# Shaping a nanobody against a DUF29 domain-containing protein

The starting design is a 116-residue nanobody (VHH) that meets its target, a DUF29 domain-containing protein, with its framework as well as its CDR loops. Every structure and binding outcome described here is a computational estimate, and none has been measured.

Target: MEELLELRQFLEQGKIHEALLLVDELEEMSLSDKINKIDSYGVILLIHLIKQKAEKRSTRSWDVSIENTVREINKINKRRKSGGFYLNQAELIDILQQGYQVALKRAALEAFEGRYEAQELAAMVDQQETLTEALKLIQQ

Starting nanobody: QVQLQESGGGLVQPGGSLRLSCAASGDVSRIRRMGWYRQSPGKQRELVATITTSGNPFHVYSVKGRFTISRENAKNAWYLQMNSLKPEDTGVYYCHAKYGGGPESWGQGTQVTVSS

Backbone model:
């Protein structure tokens, strides 16, 4: 527990600012599992939104996948005891942005039966629109 | 604790421009993410734009091409340049800051009204 020993030392030395920075880091570390899970579901969500926008259609299977990933993200992100959420809207967007290129590459394997490369598919779909839509679905 | 103060709101005609400013004071070295949210009457507060300390911005689609978030590290300030304003942009705009894994801070809000 090197971090807890370091925190104790900062507090004993009266280094309150350094102690608070370390607490911030520990809180981020404790969220890492949730962030990784939300990232994984976020990529799946984006894959389906990209396919919908590129092909200008949907299927029952795609609709169910979107609904399920949104449900799982909200389940992970909901605080049970204090209410509210672990990650706010801006933090969710950051995760979704970081996963967008992976989602685009994977969507390109499926959209139009794999006819287009990822960069060609990217020209058919607005990233800001897709990320904004994903955020709106998560918030519902 | 970080204290946030917005300025730059007001009444403007459609097509006009405003620049919102947020000044941060207090323990500003802990801030990792900055942003702007807005709230229209009867609706939830929604993200408008966000930027990280590394300078990576995001703008929601409804303001794409019209709004630009920016920051000035030396002054612990960030801005929202709002161009081509529409009546649907009317609302209370809040600046927002987030510590790393810690708490977040909000300004008191500044009214933006876009009306003929």
């Amino acid at each position: 527990m090197e971090e807890l020993l370091e925190l104790r030392q900062f507090l004993e030395q009266g280094k309150i600012h350094e102690a608070l920075l370390l607490v911030d880091e520990l809180e981020e570390m404790s969220l890492s599992d949730k962030i990784n899970k939300i990232d994984s579901y976020g990529v799946i969500l984006l894959i389906h939104l990209i396919k919908q926008k590129a092909e200008k259609r949907s299927t029952r299977s795609w609709d169910v996948s979107i609904e399920n990933t949104v449900r799982e993200i909200n389940k992970i992100n909901k605080r049970r005891k204090s209410g509210g959420f672990y990650l706010n809207q801006a933090e969710l967007i950051d995760i979704l942005q970081q996963g967008y290129q992976v989602a685009l590459k994977r969507a390109a394997l499926e959209a139009f039966e794999g006819r287009y490369e990822a960069q060609e598919l990217a020209a058919m779909v607005d990233q800001q629109e897709t990320l904004t839509e994903a955020l709106k679905l998560i918030q519902q | 604790q970080v204290q946030l103060q917005e300025s730059g709101g007001g009444l403007v005609q459609p097509g006009g421009s405003l620049r919102l400013s947020c000044a941060a004071s207090g323990d500003v070295s802990r801030i990792r993410r900055m942003g702007w949210y807005r709230q229209s009457p009867g609706k939830q507060r929604e993200l408008v734009a966000t930027i990280t300390t590394s300078g990576n911005p995001f703008h929601v689609y409804s303001v794409k091409g019209r709004f630009t978030i920016s920051r000035e590290n030396a002054k612990n300030a960030w801005y929202l340049q709002m161009n081509s304003l529409k009546p649907e942009d009317t609302g209370v705009y809040y600046c927002h800051a987030k510590y790393g894994g810690g708490p977040e801070s909000w300004g008191q809000g500044t009214q933006v009204t876009v009306s003929s």

Numbering runs sequentially along each chain, without an antibody scheme. In the binder's CDR2, F58 lies against target I93, Q97, Q128 and L131. Framework residues Y37 and L47 meet target Q89, while Y61 and K64 cover the target's stretch from D126 to T132. The binder's R30, R33 and K98 form salt bridges with target D24, D94 and E91, respectively.

Each round tests a swap in the binder against the baseline, the best design so far.

## CDR1 and CDR3 around target E91

Round 1. The predicted binding outcome for R33→I, compared with the starting design, is a large gain. Arginine rests on target A90 and D94 and forms a salt bridge with D94, whereas isoleucine lies against A90 and E91. A compact nonpolar side chain may suit this helix surface better.

The change also spreads. The backbones of binder P57 and G101 gain hydrogen bonds to target Q97 and E91, while binder S29 loses its hydrogen bond to H17, R30 its salt bridge to D24, and L47 its packing against A90. I33 enters the baseline.

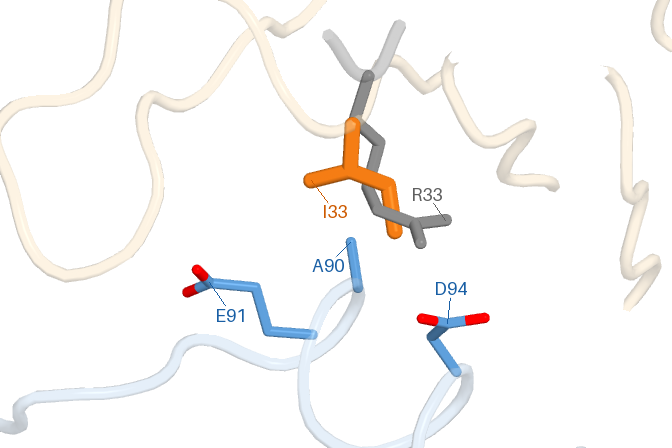
R33→I beside target A90, E91 and D94, with the old side chain gray, the new one orange and target residues blue. The close-ups each come from a single predicted structure, whose polar contacts are dashed; the description keeps to bonds found in a majority of the models.

Round 2. G101→Y likely leaves complex formation about unchanged. Glycine's backbone hydrogen bond to target E91 gives way to tyrosine packing against L31, I35 and E91, and binder I33 picks up target D94. The new packing may simply offset the lost bond. G101 stays.

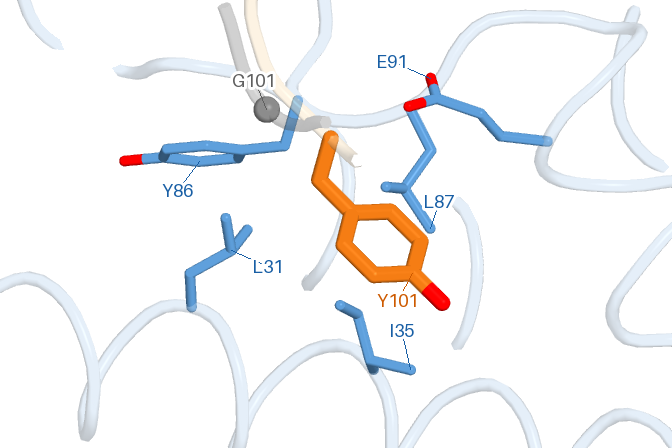
G101→Y with target L31, I35, Y86, L87 and E91.

## CDR2 along target Q97 and Q128

Round 3. Following N56→K, the target is predicted to be bound far worse than by the baseline. Asparagine only grazes target Q97, and lysine does little more with Q97 and Q98. Binder H96 loses a hydrogen bond to target N88, but the contacts do not clearly explain so large a drop. N56 stays.

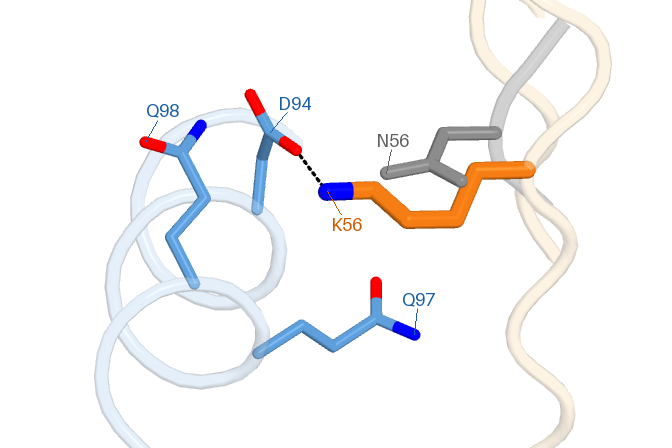
N56→K with target D94, Q97 and Q98.

Round 4. Computed for N56→T: essentially unaltered binding. Threonine brushes target Q97 just as asparagine does. The position seems to accept a small neutral side chain more readily than a long charged one. The baseline is unchanged.

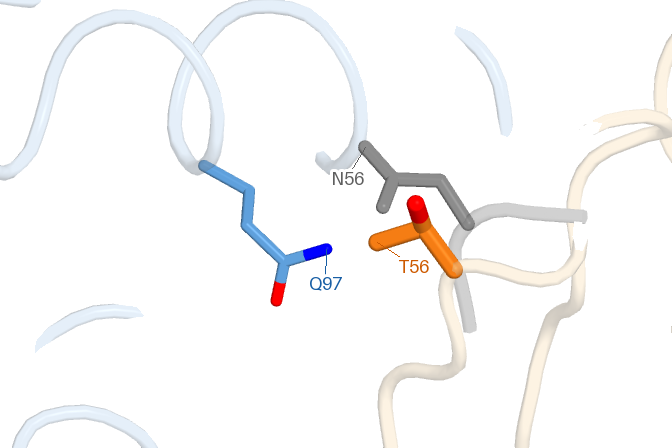
N56→T beside target Q97.

Round 5. What F58→L produces in the model is much weaker binding. The baseline's phenyl ring lies across target I93, Q97 and L131, all in helices, and with leucine the complex cannot be placed reliably. Leucine is also hydrophobic, so the ring's reach or flat shape may be what matters. F58 stays.

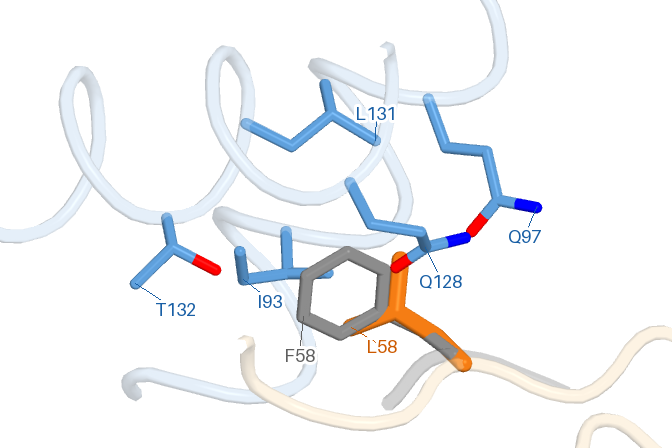
F58→L with target I93, Q97, Q128, L131 and T132.

Round 6. For F58→Y, the predicted outcome against the baseline is a large loss. No dependable arrangement emerges to compare with phenylalanine's. Tyrosine adds only a hydroxyl, which suggests that the site by target I93 and L131 lacks either room or a partner for that polar group. The swap is dropped.

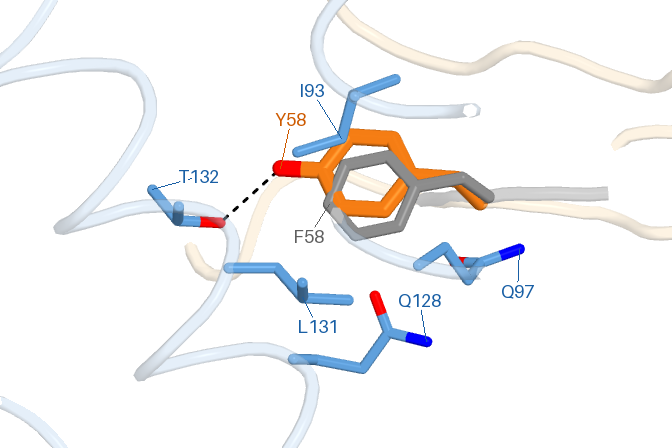
F58→Y with target I93, Q97, Q128, L131 and T132.

Round 7. H59→S likely favors complex formation. In the baseline, histidine makes only glancing contact with target Q128, whereas serine hydrogen-bonds to it through both backbone and side chain. A small residue plausibly lets the strand approach the glutamine's amide. Although binder G101 loses its bond to target E91, S59 joins I33 in the baseline.

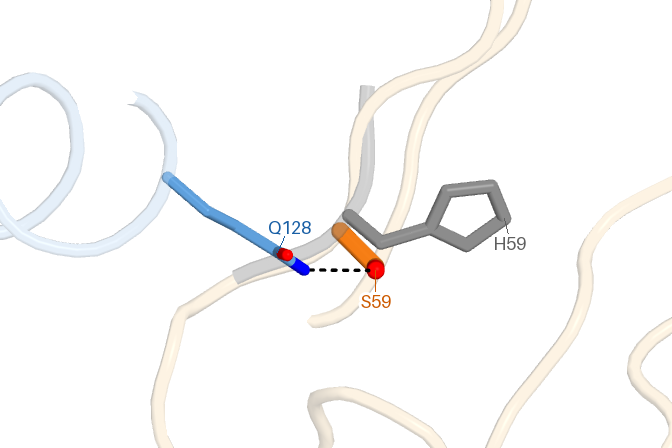
H59→S beside target Q128.

Round 8. After P57→L, the target is expected to be bound about as well as by the baseline. Either residue hydrogen-bonds to target Q97 through its backbone, which may be why the side chain matters little. Binder R45 gains a backbone bond to target Q89 and L47 regains A90, while F58 slips off Q97. P57 stays.

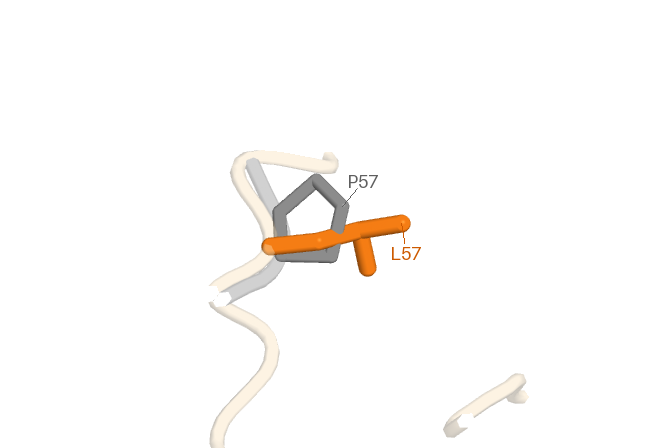
P57→L, with no target residue near enough to be drawn.

## CDR3 and CDR2 from target Y86 to D94

Round 9. Computed for K98→R: binding much like the baseline's. Arginine keeps lysine's packing and salt bridge with target E91, leans on N88 and hydrogen-bonds to the backbone of Y86. Binder G101 also recovers its bond to E91. Added contacts evidently need not improve a prediction, and the swap is not kept.

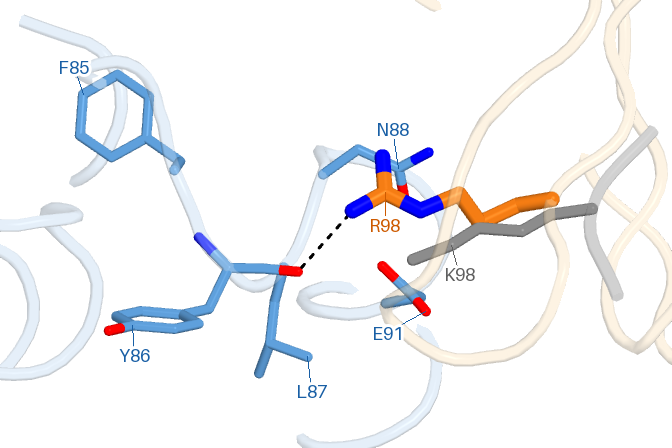
K98→R with target F85, Y86, L87, N88 and E91.

Round 10. What T52→Y yields is roughly unaltered predicted binding. Threonine hardly reaches target D94, while the larger tyrosine settles against it. Binder V60 gains a backbone bond to target Q128, but I33 leaves A90 and P57 loses its bond to Q97. These shifts may cancel, and T52 stays.

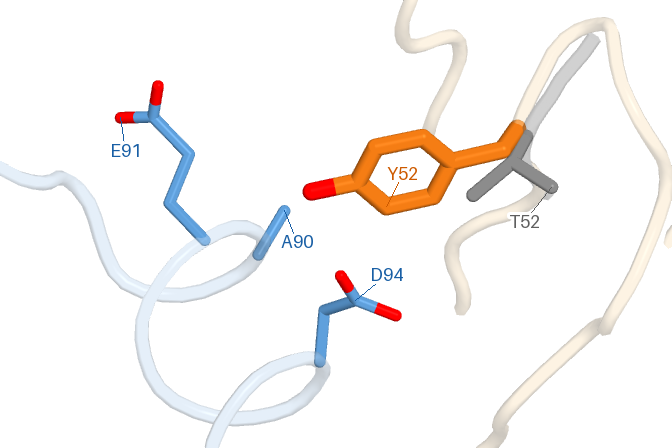
T52→Y with target A90, E91 and D94, the old binder laid onto the new pose.

## CDR2 facing target I93, Q128 and L131

Round 11. The modelled outcome for F58→I, relative to the baseline, is a large loss. Phenylalanine's packing against target I93, Q97 and L131 gives way to a complex of uncertain geometry. Like leucine, branched isoleucine seems a poor stand-in for a flat ring. F58 stays.

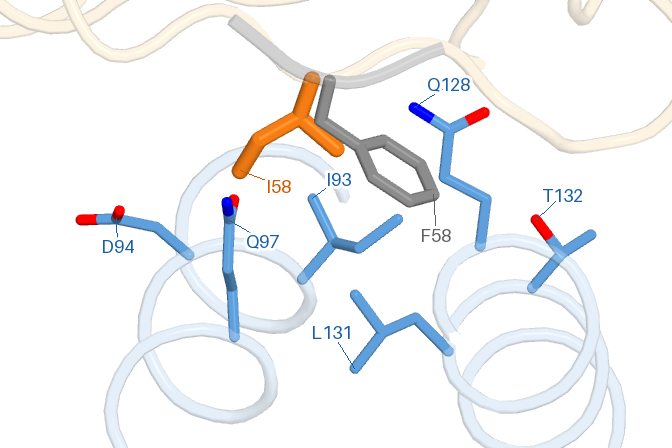
F58→I with target I93, D94, Q97, Q128, L131 and T132.

Round 12. F58→Y, now tried alongside S59, likely disfavors complex formation strongly. Again the binder finds no trustworthy placement, so the neighboring serine does not appear to make a hydroxyl acceptable near target I93 and L131. The baseline holds.

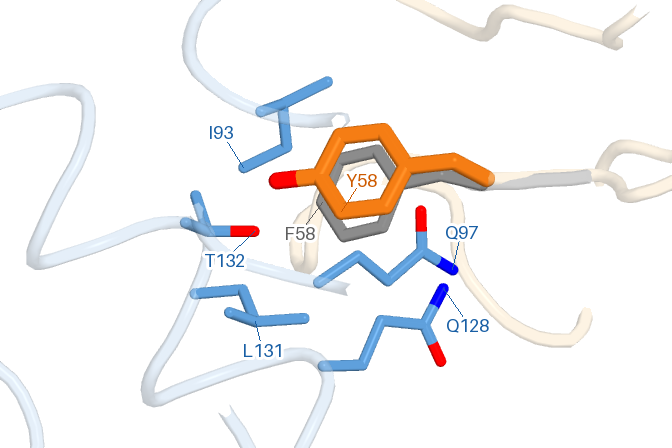
F58→Y laid onto the earlier design's pose, with target I93, Q97, Q128, L131 and T132.

Round 13. Following S59→Y, the target is predicted to be held far less well than by the baseline. Serine hydrogen-bonds to target Q128, while the tyrosine variant is too uncertain for its contacts to be read. Since histidine also ranks below serine, bulk is a plausible cause. S59 stays.

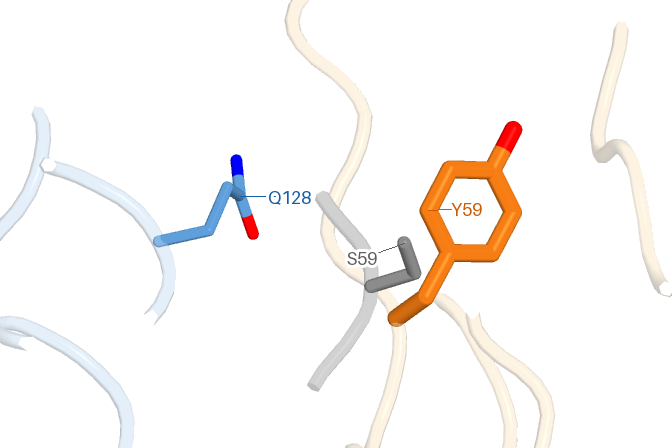
S59→Y beside target Q128.

Round 14. Computed for F58→L on the S59 baseline: much weaker binding. As in round 5, removing the ring from target I93, Q97 and L131 leaves no reliable model of the complex. The preference for phenylalanine holds with either neighbor, and the swap is dropped.

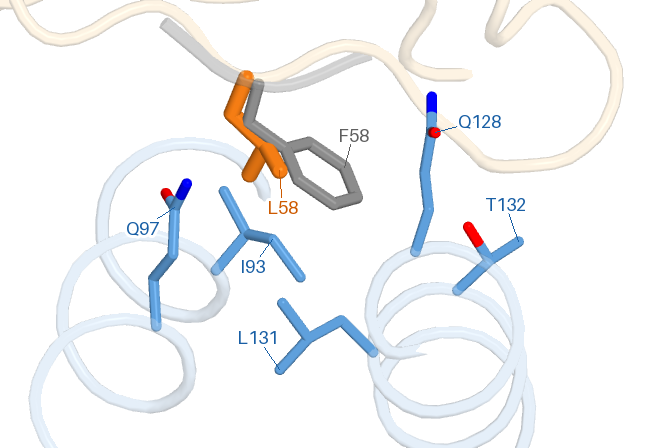
F58→L laid onto the earlier design's pose, with target I93, Q97, Q128, L131 and T132.

Round 15. What S59→K produces is far weaker predicted binding. Serine's hydrogen bonds to target Q128 disappear, and lysine merely skims Q128 and T132. Lysine can donate hydrogen bonds, but it is probably too long for this spacing. S59 stays.

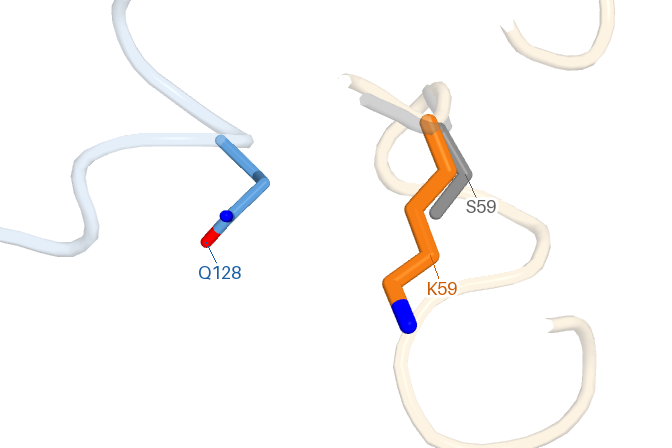
S59→K beside target Q128.

Round 16. Set against the baseline, the predicted outcome for F58→S is a large loss. The variant has no convincing bound position. Small, polar serine presumably cannot cover target I93 and L131 as the ring does, and F58 remains.

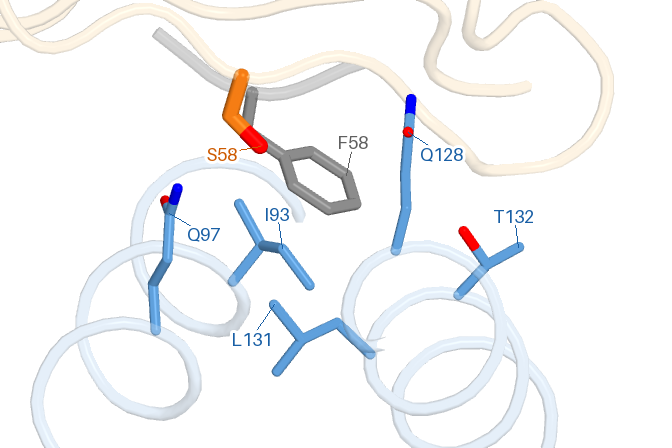
F58→S laid onto the earlier design's pose, with target I93, Q97, Q128, L131 and T132.

## CDR1 and CDR3 over target A90 and E91

Round 17. I33→F likely has little effect on complex formation. Phenylalanine keeps isoleucine's contacts with target A90 and E91 and adds D94. Binder V60 gains a backbone bond to target Q128 as F58 loses touch with Q97. Position 33 seems to accept either nonpolar shape, and I33 stays.

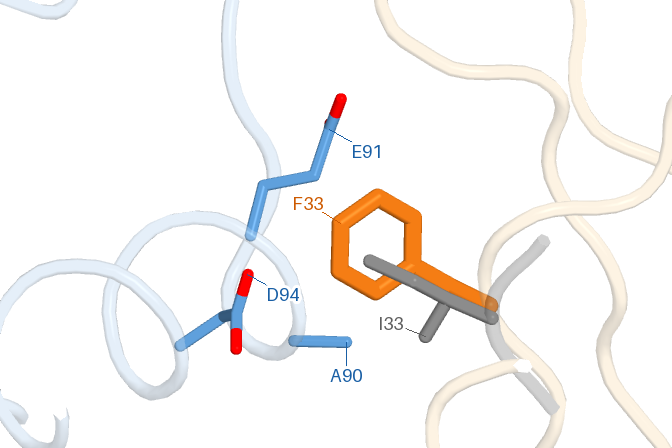
I33→F with target A90, E91 and D94.

Round 18. Following K98→S, the target is expected to be bound better than by the baseline. Lysine's salt bridge to target E91 becomes a serine hydrogen bond, with packing retained. The backbones of binder G100 and G101 now bond to E91 too, and that of V60 to target Q128. Binder F58 loses its packing against target Q97, and H96 its bond to N88.

Lysine and arginine perform alike here, so serine's advantage may lie in its size, which could let the CDR3 backbone close around the glutamate. S98 is carried forward.

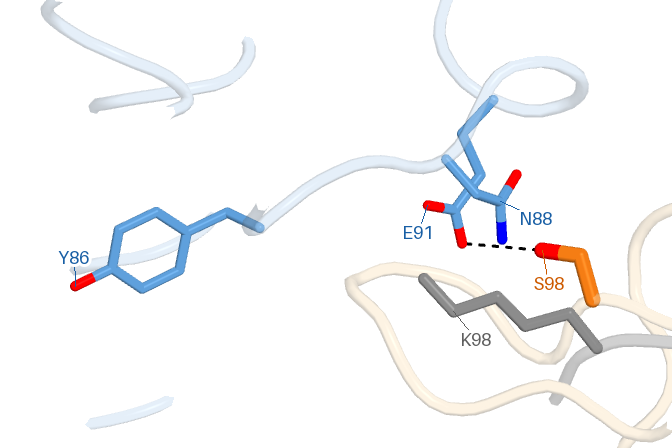
K98→S with target Y86, N88 and E91.

## The whole interface

The best design overall is R33→I/H59→S/K98→S. Its interface is modelled with confidence, and it is predicted to bind far better than the start.

Final nanobody: QVQLQESGGGLVQPGGSLRLSCAASGDVSRIRIMGWYRQSPGKQRELVATITTSGNPFSVYSVKGRFTISRENAKNAWYLQMNSLKPEDTGVYYCHASYGGGPESWGQGTQVTVSS

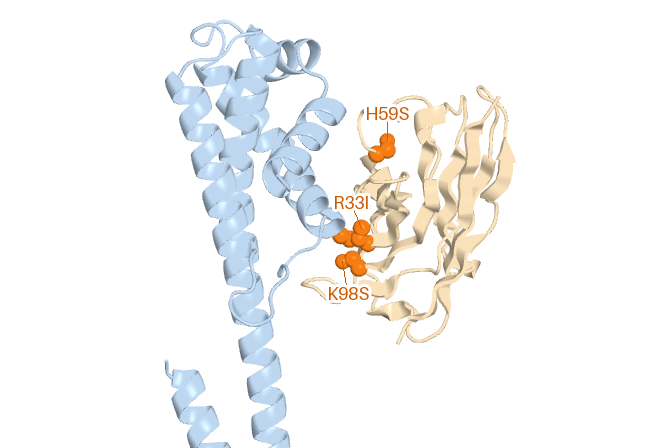
The final complex, with the target pale blue, the binder pale orange and side chains that differ from the start as orange spheres.

Against this target, the predictions favor phenylalanine at binder position 58, covering target I93 and L131. They favor serine at 59 to hydrogen-bond with target Q128, and serine at 98, where it joins the glycine-rich CDR3 backbone in engaging target E91. At 33 they favor a nonpolar side chain, isoleucine or phenylalanine, over target A90. Neither 33 nor 98 needs its starting salt bridge.

The framework also carries contacts, though no swap tests them: binder Y37 and L47 at target Q89, Y61 against D126, Q128, E129 and T132, and K64 paired with D126.

The larger side chains tried at binder positions 52, 57 and 101 bring no predicted benefit. The predictions argue against lysine at 56, tyrosine or lysine at 59, and every replacement tried for F58, even one as close as tyrosine.